Researcher: The target is a transcriptional activator from Streptococcus, possibly a single domain of it: MNTLAEKFRLKRKELRLSQQTLAEGICEQSQISKIERGHFIPSADLLFKLSQRLEVPLDYFFNEQIEIKSNLSNFKQLSARLLDDRNYDNLEYIYRIEIERSTFLTLEDRTYLEWIKAIIDFYQYDSKCEAISSLENILDLFGI

The starting minibinder is: SEAKELIKAMVKAMIEIIEDGKKDGKEELKKDVEKKYEEAMKKIKNEEIKEKIKQLYELFLFFLQ

Modeller: All structures and outcomes here are computed predictions, not measurements.

Researcher: What do the binder mutations M10V, E19R and F60P do together?

Modeller: They are predicted to be severely damaging, so the starting design remains the current lead. R19 adds a salt bridge to target E136, and V10 and P60 still touch target W115, but binder K52 loses its bonds to target T106 and D109. Proline probably strains the binder's third helix, though its effect isn't isolated.

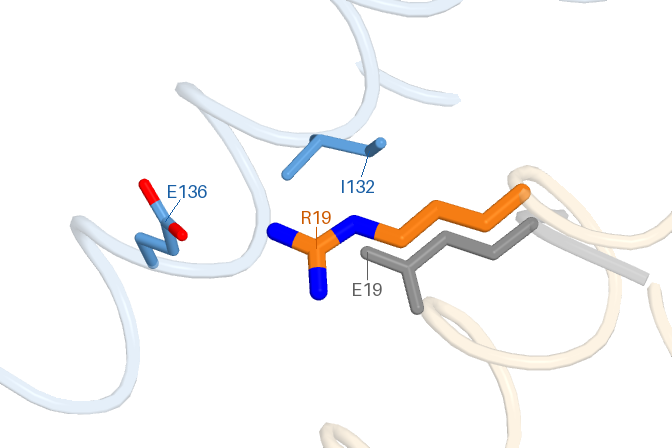
E19R beside target I132 and E136, with the old side chain gray, the new one orange and target residues blue. These views use one predicted model apiece and draw its polar contacts as dashes; some don't hold up in repeat predictions, and the text doesn't count them.

Researcher: What about L56N with F62Q?

Modeller: This candidate is expected to enhance affinity and becomes the current lead. Where leucine rested against target T111 and Y112, N56 keeps the T111 contact and hydrogen-bonds to target W115 and the E108 backbone. Q62 exchanges the ring's packing on target L83, R86, Y88, I119 and Y123 for a hydrogen bond to D84. Binder F63 also gains contact with target W115, A118 and I119. Either mutation, or both, could be responsible.

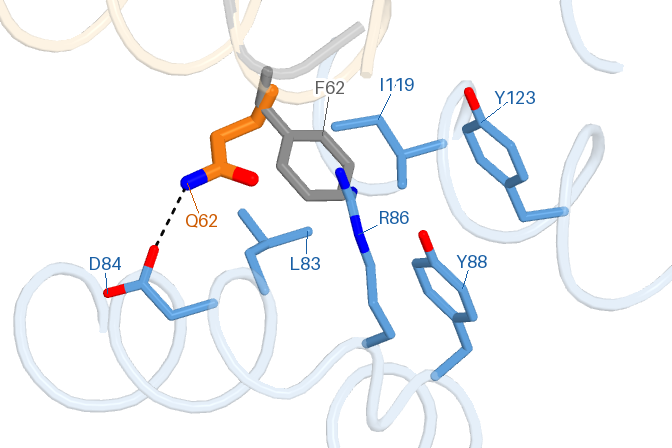
F62Q among target L83, D84, R86, Y88, I119 and Y123.

Researcher: With those carried forward, how does K52F fare?

Modeller: It is predicted to be tolerated, without displacing the current lead. Lysine's hydrogen bond to target T106 and salt bridge to D109 disappear, while phenylalanine lies against target E108, T111 and F142. The new packing seems to roughly repay the lost polar bonds.

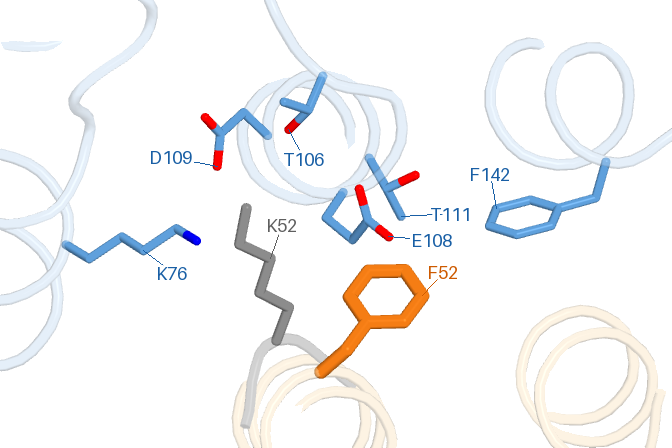
K52F with target T106, E108, D109, T111 and F142.

Researcher: And I15K with I49T?

Modeller: That pair is predicted to diminish binding. K15 forms a salt bridge with target E136 but gives up isoleucine's contact with target I132, perhaps a poor trade on a hydrophobic patch. Binder position 49 only grazes target E108 with either side chain.

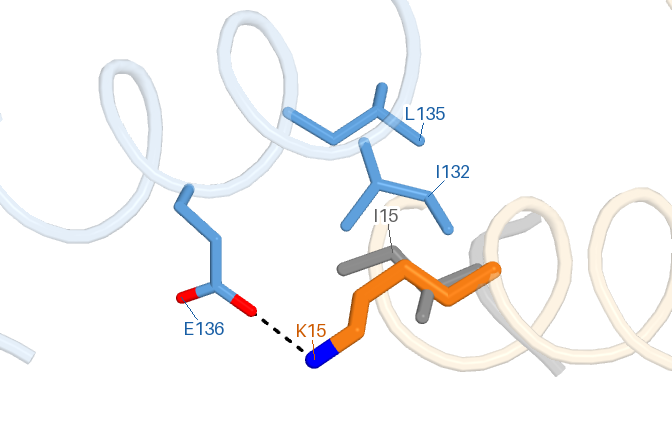
I15K near target I132, L135 and E136.

Researcher: What happens with V11I, I18A and Q65W?

Modeller: The combination is expected to reduce affinity sharply, and the binder cannot be placed reliably. In the current lead, V11 fits against target L135, I138 and L139, I18 covers target F122, K128 and I132, and Q65 hydrogen-bonds to target R86. Disturbing any of these might matter, but there are no trustworthy new contacts to say which.

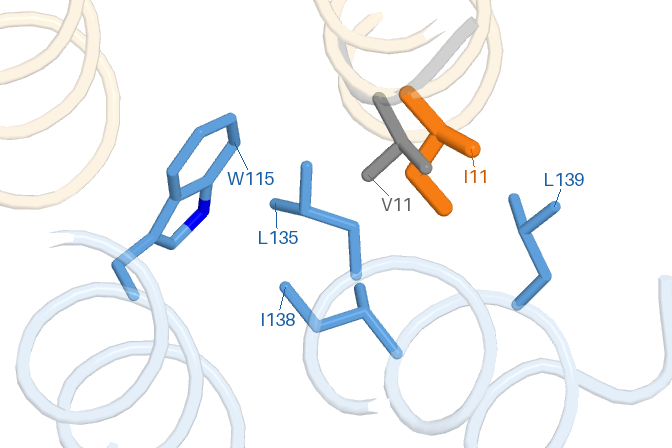
V11I laid onto the earlier design's pose, with target W115, L135, I138 and L139.

Researcher: How about I15T, E19K and F63M?

Modeller: These are predicted to be neutral, so the current lead stays. T15 and K19 both still touch target I132, although T15 no longer reaches target L135. M63 preserves the ring's packing on target W115, A118, I119 and F122, suggesting that a flexible hydrophobic side chain can serve there.

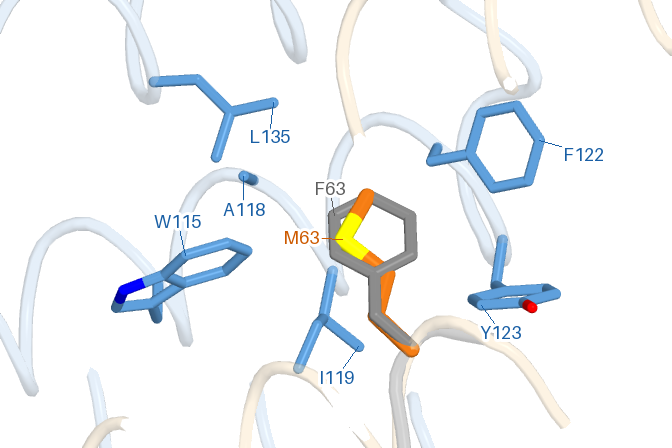
F63M among target W115, A118, I119, F122, Y123 and L135.

Researcher: What comes of K8F, N56E and L59Y?

Modeller: Together they are predicted to diminish binding greatly. E56 loses asparagine's hydrogen bonds to target W115 and the E108 backbone, and the binder shifts. F8 picks up target L139, while Y59 leaves target I116 and gains a backbone hydrogen bond with W115. A charge at binder position 56 or extra bulk at 59 may fit poorly beside that tryptophan.

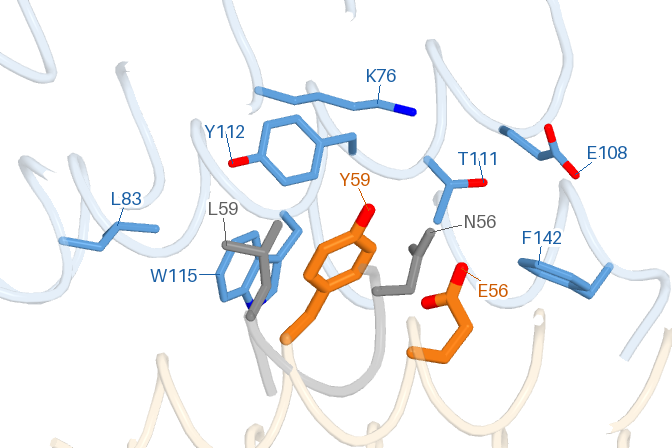
L59Y and N56E with target residues including E108, T111, Y112 and W115.

Researcher: And Q55E alone?

Modeller: It is predicted to be tolerated, and isn't carried forward. The hydrogen bond to target K76 becomes a salt bridge, but the glutamate also sits near target D109. Attraction and repulsion may cancel.

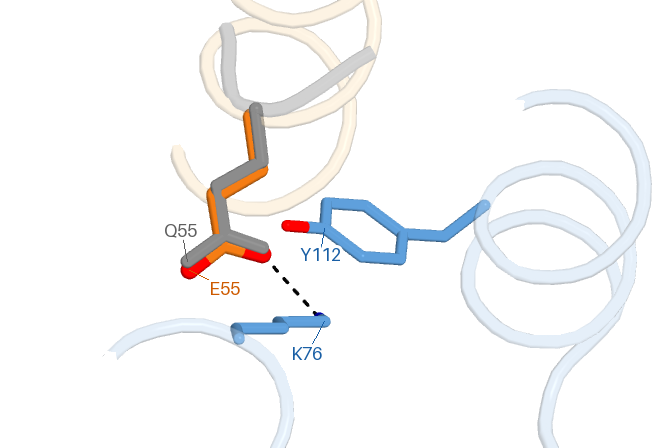
Q55E beside target K76 and Y112.

Researcher: What do K4L and Q62H do?

Modeller: They are expected to reduce affinity. In the binder's first helix, position 4 moves from target I144 to F142. H62 touches target L83 and I119 and hydrogen-bonds to Y88 instead of D84. Losing D84 may be the cost, though K4L could contribute.

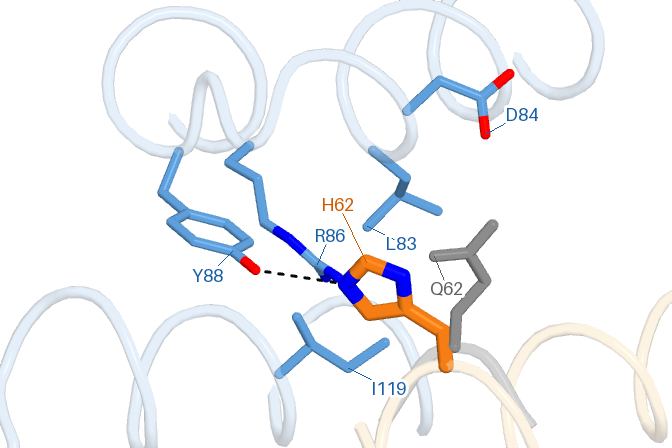
Q62H with target L83, D84, R86, Y88 and I119.

Researcher: How does L59A compare?

Modeller: This mutation is predicted to be damaging. Alanine still touches target Y112 and W115 but falls short of I116. Leucine probably fills a hydrophobic space that a methyl group leaves partly empty.

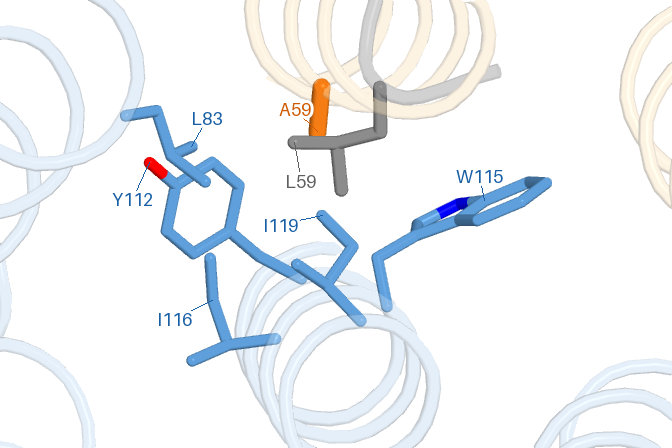
L59A among target L83, Y112, W115, I116 and I119.

Researcher: What about Q62L with Q65R?

Modeller: Affinity is expected to stay about level, leaving the current lead in place. L62 rests on target L83 and drops the hydrogen bond to D84. At the binder's tip, R65 makes a salt bridge to that aspartate and bonds to the target backbone there, but target R86, formerly a hydrogen-bond partner, is now a nearby like charge. The gains and losses appear to balance.

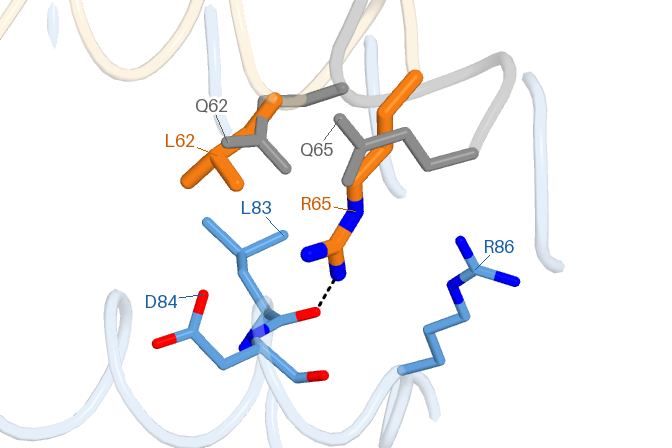
Q65R and Q62L beside target L83, D84 and R86.

Researcher: And M10F, K52F and Q55E together?

Modeller: This candidate is predicted to boost binding and takes over as the current lead. F10 meets target W115, as methionine did, F52 lies against target E108, T111 and F142, and E55 pairs with target K76. Binder K8 and K12 also reach target L139. K52F and Q55E were each neutral alone, so the gain may come from M10F or from the combination, in which E55 no longer sits close to target D109.

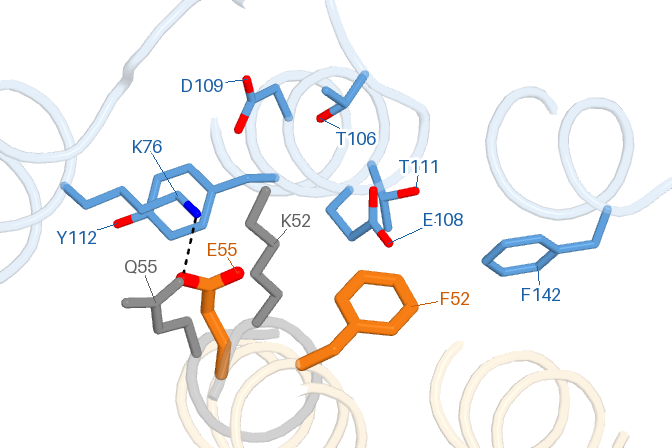
K52F and Q55E with target K76, T106, E108, D109, T111, Y112 and F142.

Researcher: From there, what do F52S, L59K and L64P do?

Modeller: They are predicted to be highly damaging. The binder shifts, and its F10 loses target W115. S52 replaces the ring's packing with a hydrogen bond to target E108, K59 brings a charge beside target Y112 and W115, and P64 moves against target Y123. Burying lysine and putting proline in a helix are both plausible causes.

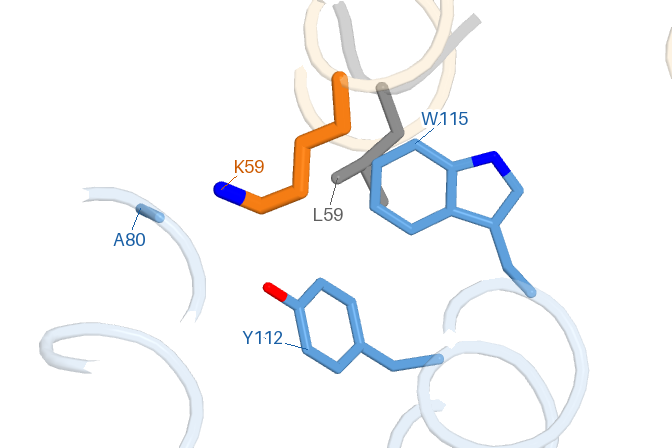
L59K near target A80, Y112 and W115, with the old binder laid onto the new pose.

Researcher: How do K8M, E55W and F60K fare?

Modeller: This set is expected to reduce affinity drastically, with no dependable bound arrangement to explain why. In the current lead, K8 touches target L139, F142 and I144, E55 pairs with target K76, and F60 leans on target W115. Tryptophan cannot form that salt bridge, and lysine is probably a poor substitute for the ring.

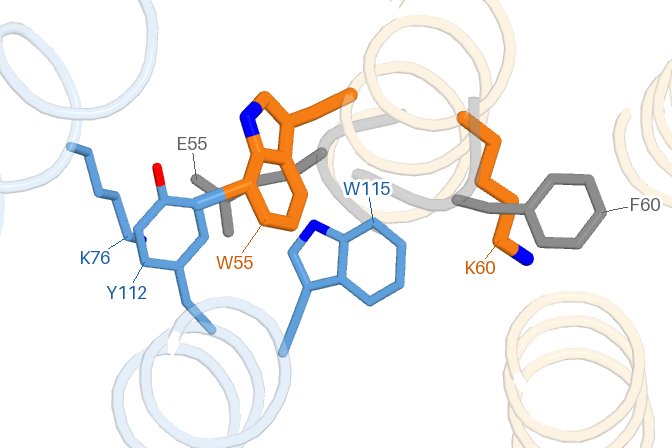
E55W and F60K with target K76, Y112 and W115.

Researcher: What about I7M, F52K and Q62W?

Modeller: The candidate is predicted to diminish binding. M7 extends from target F142 to E108 and T111, and K52 recovers its bonds to target T106 and D109. W62 spreads across target L83, R86, Y88, I119 and Y123 but forfeits the D84 hydrogen bond, while binder F63 loses target L135. Broader packing apparently doesn't compensate, though no single mutation can be blamed.

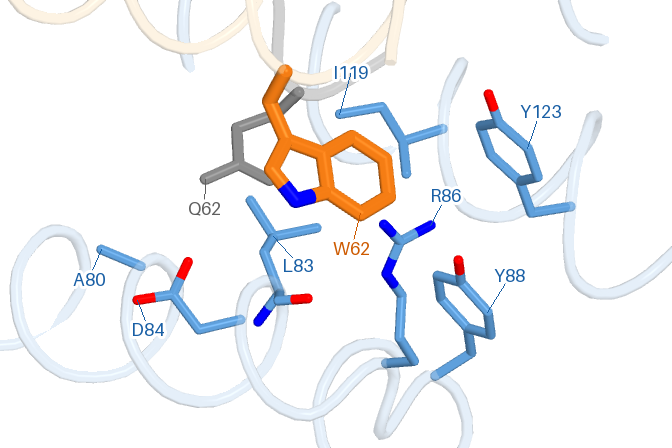
Q62W among target L83, D84, R86, Y88, I119 and Y123.

Researcher: And N56S?

Modeller: Serine is expected to reduce affinity. It keeps the hydrogen bond to target W115, so that bond alone doesn't explain the preference for asparagine. Binder F60 loses target W115, and binder K8 and K12 lose target L139, hinting at a subtly different fit.

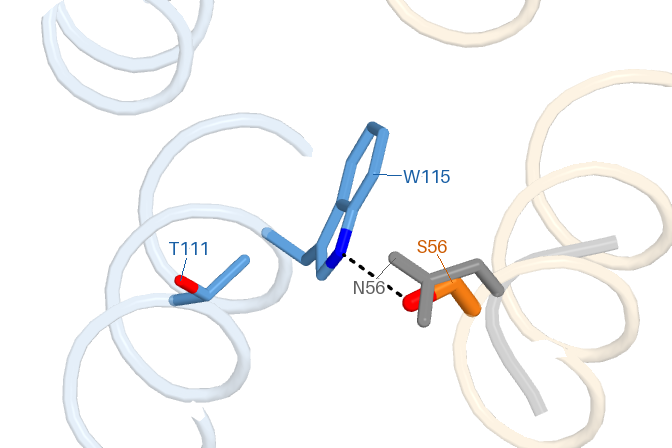
N56S beside target T111 and W115.

Researcher: What happens with K8H and F63Q?

Modeller: The pair is predicted to be damaging. Q63 holds on to target I119 and Y123 but loses W115, A118, F122 and L135, and H8 loses target F142. Since methionine was tolerated at binder position 63 in another combination, glutamine's polarity is a likely problem.

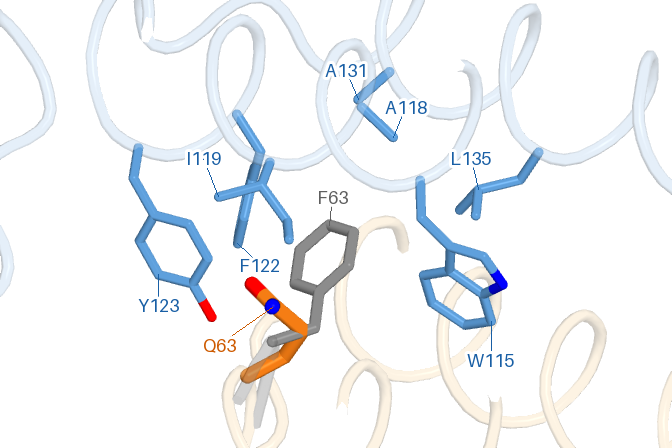
F63Q among target W115, A118, I119, F122, Y123 and L135.

Researcher: How does L64A fare?

Modeller: It is predicted to be advantageous and joins the current lead. Leucine only brushed target Y123, and alanine makes no consistent target contact. Binder Q65 trades its backbone hydrogen bond with target Y123 for a bond to Y88, and binder K4 gains target I144. The helix end may settle differently, but the contacts give no direct explanation.

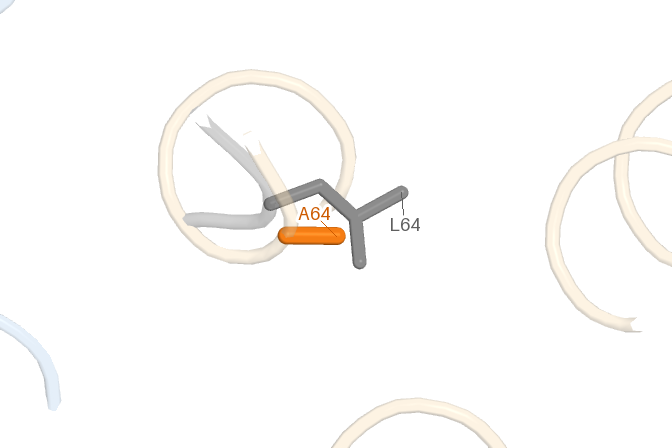
L64A, with no target residue near enough to be drawn.

Researcher: Which design is best overall?

Modeller: The one carrying M10F, K52F, Q55E, L56N, F62Q and L64A. Together these are expected to enhance affinity greatly over the start, and the interface is modelled with confidence. Its sequence is: SEAKELIKAFVKAMIEIIEDGKKDGKEELKKDVEKKYEEAMKKIKNEEIKEFIKENYELFLQFAQ

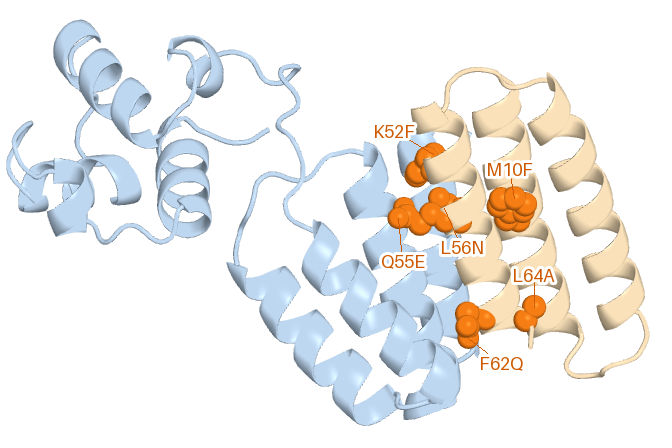
The whole final complex, with the target pale blue, the binder pale orange and side chains that differ from the start as orange spheres.

Researcher: What does this target want from a binder?

Modeller: The predictions favor two helices enclosing target W115 with hydrophobic side chains: binder F10, V11, M14, L59, F60 and F63. Position 59 does better with leucine than alanine, and 63 appears to suit phenylalanine or methionine. Binder I15 and I18 extend the nonpolar surface to target I132, while binder I7 and F52 cover target F142.

They also favor particular polar partners: binder N56 with target W115, binder Q62 with target D84, and binder Q65 with target R86 and Y88. Binder E55 pairs with target K76, with a gain seen only alongside binder F10 and F52. At binder position 64, a small alanine is preferred to leucine.

The predictions disfavor serine at binder position 56. On weaker evidence, since the mutations came in combinations, they also argue against proline in the third helix, charges at 15, 56, 59 or 60, glutamine at 63, and aromatic side chains at 62 that give up target D84.